# Interface changes in a minibinder against diflavin flavoprotein A 1

## The starting design

The starting design was an 86-residue minibinder that faced its target, diflavin flavoprotein A 1 from Clostridia, with three helices and a loop. All structures and binding outcomes here were computed, not measured.

Target sequence: MSTAEISRALGKITCPCGLVGVKQGEKHDLTTVAWFSQESSNPPQVMVALHPNRYVLELLDAAGEFVLSILADDQEKIAVFCGSHSGRDVDKIKELGLATVPSAVVTTPGVKDALANLECKVSNRFQSGDHIIITGQVVAAQVNSDKKPLLYYEHNITHWGR

Starting binder: HLPLPELIEYLAEVFAFFDDFGGELGLAGYEGENDETPEEFFYAMQDAREALNAVQRANYQDPELIRRFYEAADRFLAAYRRVAER

Predicted complex (target, then binder):
Amino acid sequence: MSTAEISRALGKITCPCGLVGVKQGEKHDLTTVAWFSQESSNPPQVMVALHPNRYVLELLDAAGEFVLSILADDQEKIAVFCGSHSGRDVDKIKELGLATVPSAVVTTPGVKDALANLECKVSNRFQSGDHIIITGQVVAAQVNSDKKPLLYYEHNITHWGR
Amino acid sequence: HLPLPELIEYLAEVFAFFDDFGGELGLAGYEGENDETPEEFFYAMQDAREALNAVQRANYQDPELIRRFYEAADRFLAAYRRVAER
């Protein structure tokens, strides 16, 4: 039984890159995820898998909401920064100069130049292995561009058509 | 140094210890050497992953890809060792 063989096989799952953002009072964090998907059509729902140490989870427990921002192919720098830094230590929006837009329904703002922003109300939360699964009902959404998505394949950031 | 199969298994176990982006797992308050950043750690990890992918795609038969993998693995493991020893 080889860890490397299982890891290589898991790397064949092609993933989008996104940000899970939560604002609670004056606190606002975004963290990068690749492990997310739609998981229901009626109602429309998404799931995200988050490591328990992510600061955004602490904010989410109080806020009961999040924005899932699907990243465009040209947003690699945002993805790397938000995934490799802790919102406990840095104000990611300030450090990146990240442009945000008001949400239509939830309190948490969206990411202005993401491909899409999905405004979600938390519907379920449970541990699965070493991650927490968060499901969220999509209560509003915006499509912002027709750019290609930022991808994650074979455990690396990957670009559409390259 | 480790033989190739053992290095590959060791790295796979180390990679499983971190999420895909290097995240907040054990890195809160991270301080590398003077010019290291969390992004530099992420890219060292990604370089090692990419180099491993190349070796695997070539079915372990390209000595130049294997050499590049050892180099990327050494760079990543130097960074990892500082995190693991905290």

On binder helix 1, Glu9 and Ala12 lay against the target's N-terminus. The following loop placed Phe21 among target Thr32, Tyr152 and Ile157, and helix 2 brought Glu24 to target Arg54 and Arg88. Helix 3 ran past target Val80 and His85, along Glu154 to Ile157, and on to Arg8.

Each mutant was made from, and compared with, the best design so far, called the reference.

## Phe21 to Ser and Gln56 to Tyr

Loop residue Phe21 rested against target Thr32, Gly83, Tyr152 and Ile157, while Gln56 on helix 3 touched target Arg8. With both changes, predicted affinity was maintained, and the start remained the reference.

The binder shifted, with Ser21 making backbone hydrogen bonds to target Trp35 and His131, and Tyr56 lying against target Arg8. A level result from paired changes can conceal opposing effects.

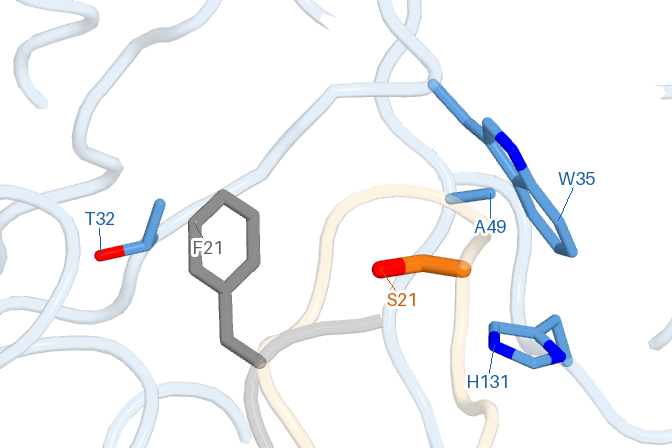
Phe21 to Ser, with the old binder laid onto the new pose, the old side chain gray, the new one orange, and target Thr32, Trp35 and His131 blue. Here and below, any dashes link polar atoms that lie close in one sampled model; only those that persist from model to model count as bonds in the text.

## Gln56 to Tyr

Gln56, beside target Arg8, was next changed to Tyr alone. Binding was expected to increase, and this mutant became the reference.

Tyr56 kept the same partner, and its ring may have offered the arginine a broader surface, although contacts in the binder's loop also rearranged. By comparison, Ser21 appeared to have cancelled this benefit in the previous mutant.

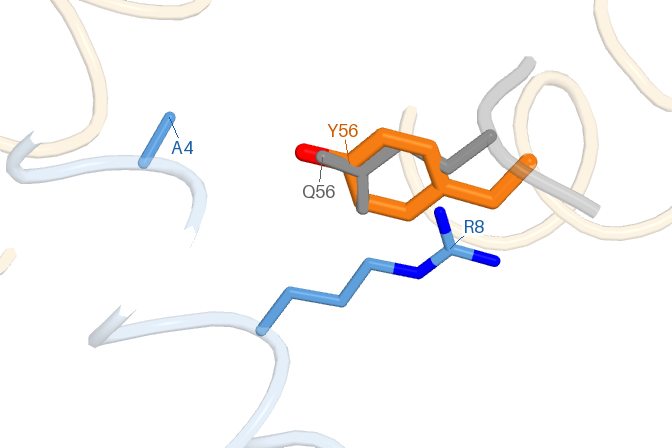
Gln56 to Tyr, with target Ala4 and Arg8.

## Asp19 to Ser and Leu25 to Tyr

Asp19 in the loop touched target Trp35, and Leu25 on helix 2 lay against target His51, Asn53 and Arg54. By the model's reckoning, the mutant was as good a binder as the reference, which was kept.

Ser19 hydrogen-bonded to target Arg54, while Tyr25 only grazed target His51 and Asn53. Gains and losses may have balanced.

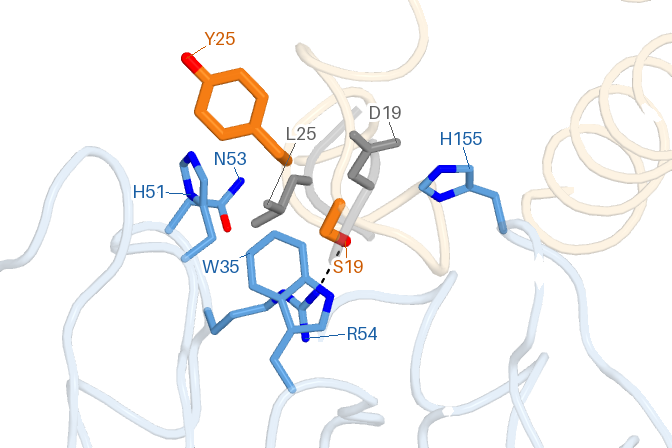
Asp19 to Ser and Leu25 to Tyr, with target Trp35, His51, Asn53 and Arg54.

## Phe21 to His

In the reference, Phe21 sat among target Cys17, Thr32, Ala79, Tyr152 and Ile157. Introducing His was predicted to weaken binding, and the change was dropped.

His21 found no steady partner, the binder shifted, and neighboring Asp20 lost its salt bridge to target Arg54. This largely nonpolar pocket probably suited a phenyl ring better than polar His or Ser.

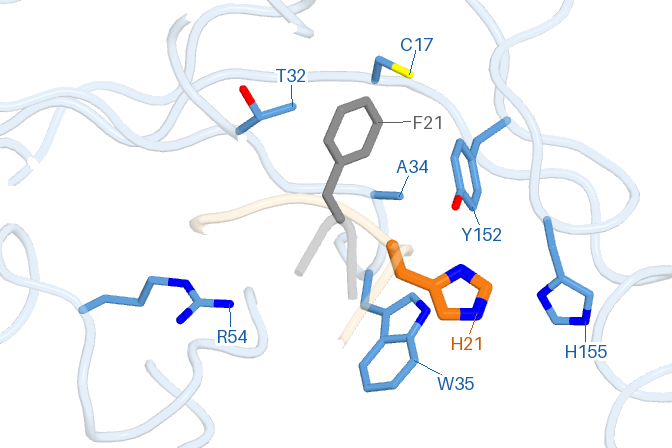
Phe21 to His, with target Cys17, Thr32, Trp35 and Tyr152.

## Asn53 to Leu

Binder Asn53, on helix 3, touched target Glu154 and hydrogen-bonded to its backbone. The Leu mutant was modelled to bind about as well, and was not carried forward.

Leu53 kept the packing without the hydrogen bond, suggesting that the bond was dispensable.

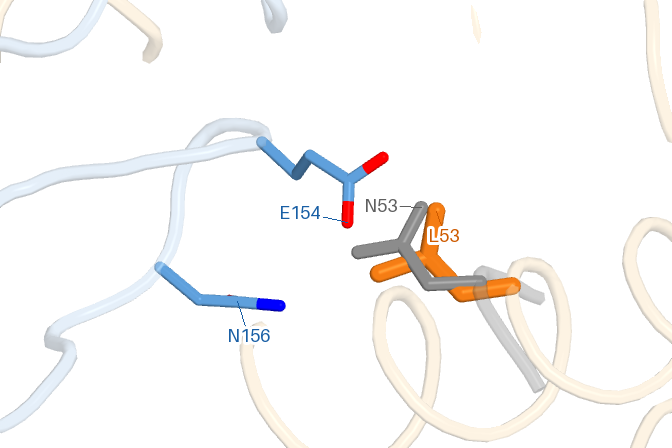
Binder Asn53 to Leu, with target Glu154 and Asn156.

## Leu25 to Asp and Tyr56 to Glu

Leu25 contacted target His51, Asn53 and Arg54, and Tyr56 leaned on target Arg8. The mutant's computed affinity was diminished, so the reference stood.

Asp25 formed a hydrogen bond to target Ser86 and a salt bridge to Arg88, while Glu56 formed a salt bridge to target Arg8. Losing the favorable tyrosine may have outweighed these charge pairs, but the two changes were not separated.

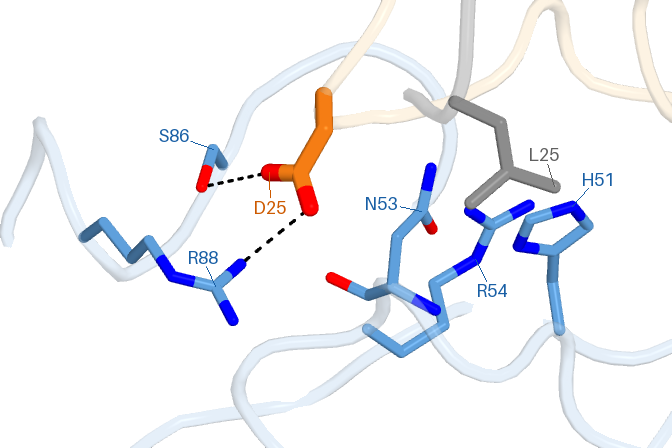
Leu25 to Asp, with target Asn53, Ser86 and Arg88.

## Ile8 to Val and Glu50 to His

Ile8 on helix 1 only brushed target Ala4, and Glu50 on helix 3 rested on target Asn156. Predicted affinity held steady, and neither change was kept.

Val8 and His50 made only slight contact with those same partners, so both positions seemed peripheral.

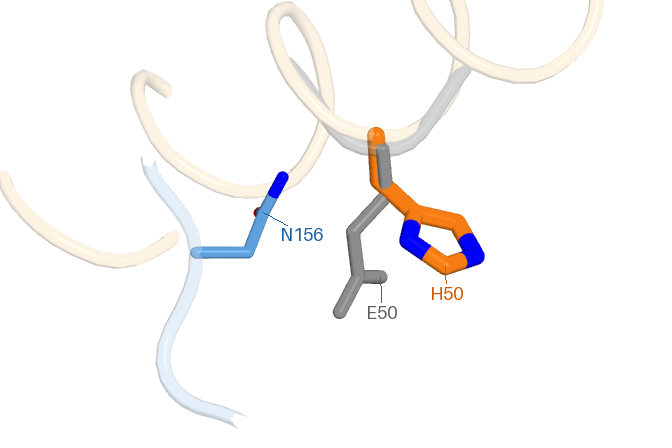
Glu50 to His, with target Asn156.

## Tyr43 to Phe

Tyr43 on helix 3 hydrogen-bonded to target Glu76 and covered target Val80. With Phe there, binding was expected to stay level, and the reference was unchanged.

The ring still met target Val80, so the hydroxyl and its hydrogen bond apparently added little.

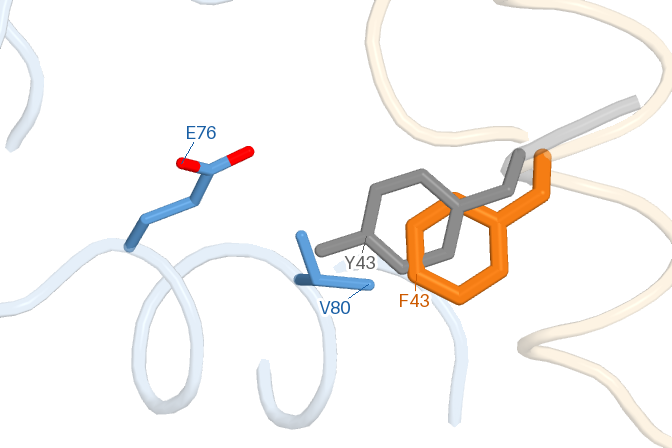
Tyr43 to Phe, with target Glu76 and Val80.

## Ala12 to Asn and Glu39 to Gln

Ala12 on helix 1 fitted against target Thr3 and Ala4. Glu39 on helix 3 touched target Val80 and hydrogen-bonded to His85. The model rated the mutant a weaker binder, and it was set aside.

Gln39 kept that hydrogen bond and reached target Phe81. Asn12 bonded to target Ser7, but helix 1 lost contacts with target Ser2 and Thr3. Either added bulk at position 12 or lost charge at 39 could have been responsible.

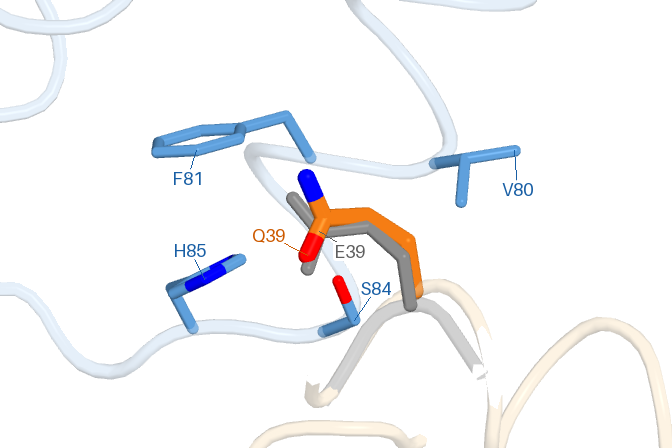
Glu39 to Gln, with target Val80, Phe81 and His85.

## Gly23 to Ala and Asn53 to Gln

Gly23 on helix 2 skimmed target Gly83 and Ser84, and binder Asn53 bonded to the backbone of target Glu154. With both changes introduced, binding was predicted to stay about the same, and neither was adopted.

Ala23 scarcely reached the target. Gln53, like Leu before it, touched target Glu154 without the hydrogen bond, again suggesting a tolerant position.

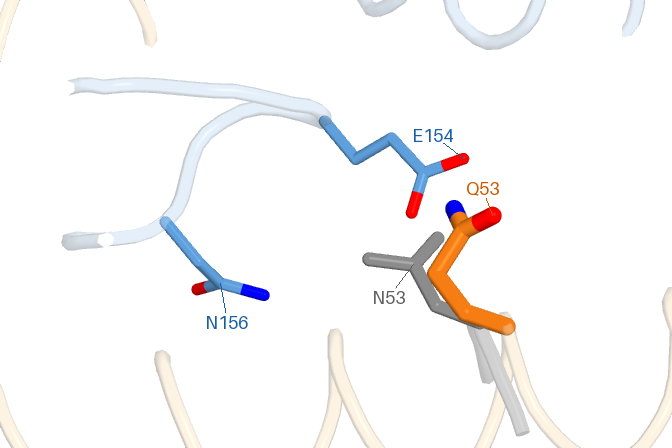
Binder Asn53 to Gln, with target Glu154 and Asn156.

## Glu24 to Lys

Glu24 on helix 2 hydrogen-bonded to target Thr31 and Gly83 and paired with Lys92, but lay near the like charge of target Asp29. The Lys mutant was modelled to bind about as well, and the reference stayed.

Lys24 rested on target His51 instead. Relief of repulsion may have offset the lost bonds, though the contacts did not fully explain this tolerance.

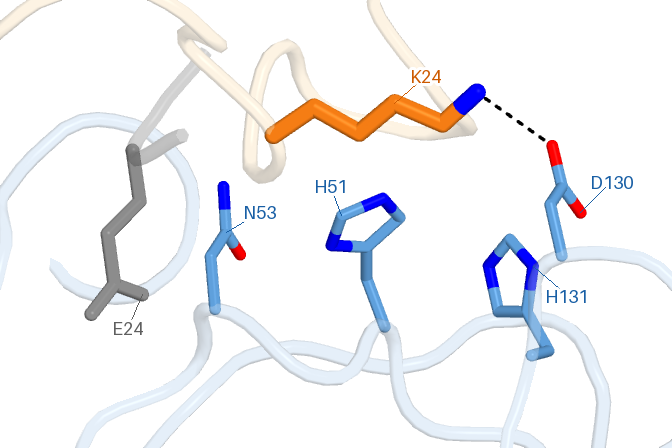
Glu24 to Lys, with the old binder laid onto the new pose, beside target His51, Asn53, Asp130 and His131.

## Leu25 to Glu and Gly26 to Val

On helix 2, Leu25 touched target His51, Asn53 and Arg54, while Gly26 had no consistent partner. Computed affinity improved, and this mutant, still carrying Tyr56, became the reference.

Glu25 formed a salt bridge with target Arg88 and hydrogen bonds to target Ser86 and the Tyr55 backbone. An acid plausibly suited this polar, basic patch, which Asp25 had also reached, though without the Tyr55 bond and in a mutant lacking Tyr56. Val26 made no steady contact but may have stiffened the helix, so neither change could take sole credit.

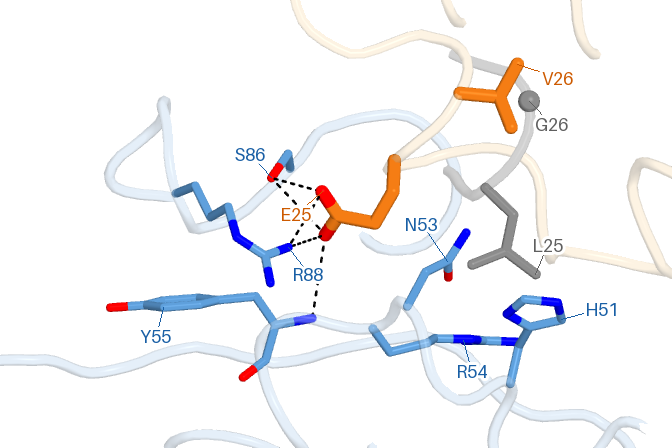
Leu25 to Glu and Gly26 to Val, with target Asn53, Tyr55, Ser86 and Arg88.

## Glu39 to Phe

Glu39 lay against target Val80 and His85, hydrogen-bonding to the latter. With Phe in its place, binding was expected to decrease, and Glu was retained.

Phe39 met target Val80 and Phe81 but left His85. Nonpolar contact apparently could not replace the polar interaction.

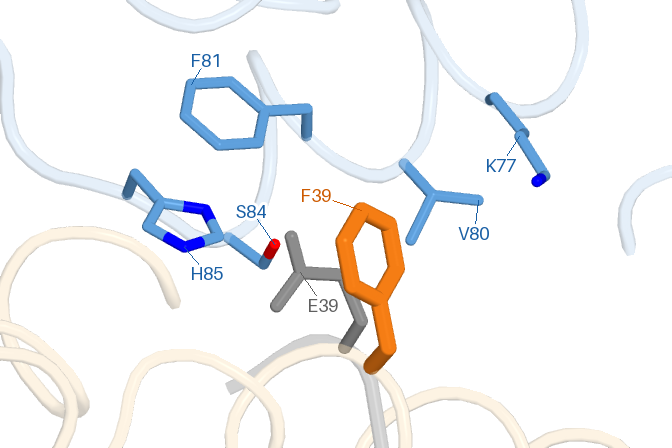
Glu39 to Phe, with target Val80, Phe81 and His85.

## Glu39 to Tyr

The same Glu39, partner of target His85, was changed to Tyr. By the model's reckoning this was a weaker binder than the reference, and it was discarded.

Tyr39 touched target Val80, Phe81 and His85 without the hydrogen bond, and binder Phe42 lost contact with target Ile157. Both aromatic mutants thus pointed to a preference for the slimmer, hydrogen-bonding carboxylate.

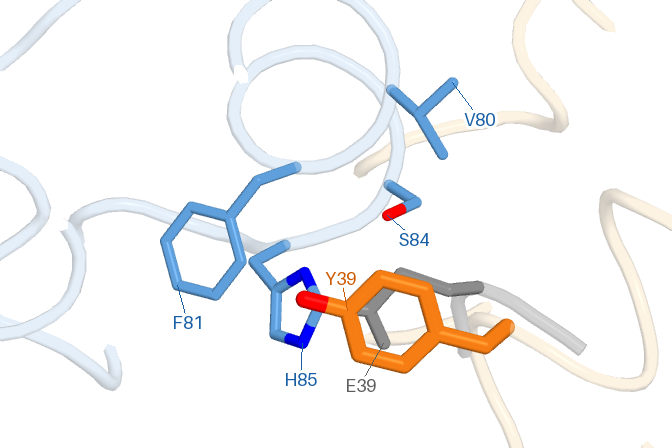
Glu39 to Tyr, with target Val80, Phe81 and His85.

## Phe21 to Glu and Gly23 to Leu

Loop residue Phe21 sat among target Cys17, Thr32, Ala34, Ala79, Tyr152 and Ile157, while Gly23 on helix 2 just grazed target Gly83. Introducing both changes was predicted to weaken binding, and the reference was kept.

Glu21 left the pocket and made backbone hydrogen bonds to target His51 and Asn53, while Leu23 only brushed target Gly83 and Ser84. As with His and Ser, losing the phenyl ring was the likely cost, since a charged side chain is poorly suited to a largely nonpolar site, but Leu23 may also have contributed.

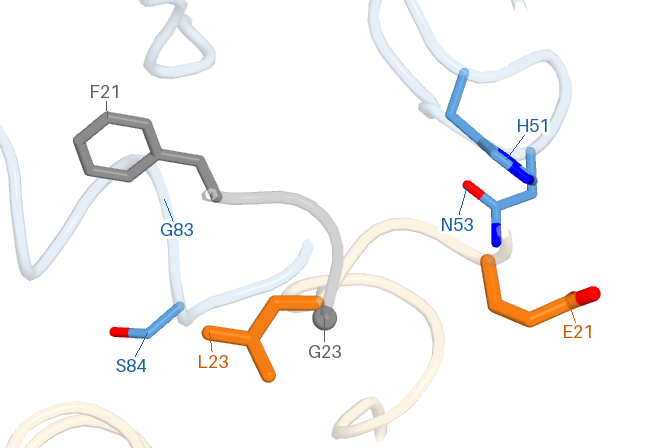
Phe21 to Glu and Gly23 to Leu, with the old binder laid onto the new pose, beside target His51, Asn53, Gly83 and Ser84.

## The final design and what the target favored

The best design combined Gln56 to Tyr, Leu25 to Glu and Gly26 to Val. It was predicted to bind far better than the start, with a confidently modelled interface.

Final binder: HLPLPELIEYLAEVFAFFDDFGGEEVLAGYEGENDETPEEFFYAMQDAREALNAVYRANYQDPELIRRFYEAADRFLAAYRRVAER

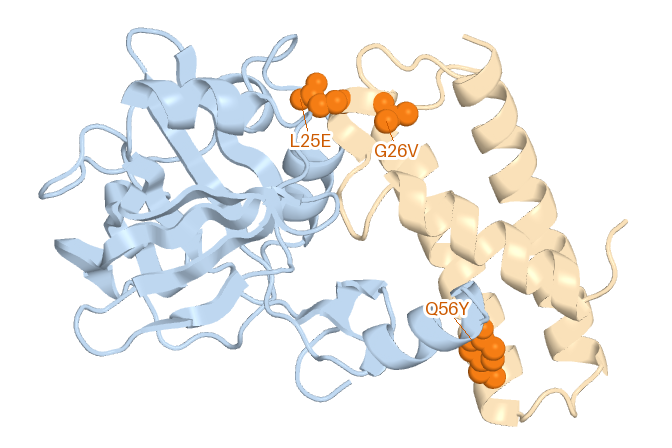
The final complex, with the target pale blue, the binder pale orange, and side chains that differ from the start as orange spheres.

The predictions favored a nonpolar ring at binder position 21, in the pocket by target Tyr152 and Ile157, along with Tyr56 against target Arg8 and Glu39 against target His85. They also favored Glu25 facing target Ser86 and Arg88, tested only together with Val26. Binder Glu9, Phe42, Gln46, Arg49 and Arg57 made further contacts but were never varied.

Binder positions 8, 19, 24, 43, 50 and 53 tolerated the changes tried, as did position 23 with Ala. The predictions argued against polar or charged residues at 21 and aromatic ones at 39, and, less certainly because the changes were paired, against Asn at 12 or trading Tyr56 for a salt bridge.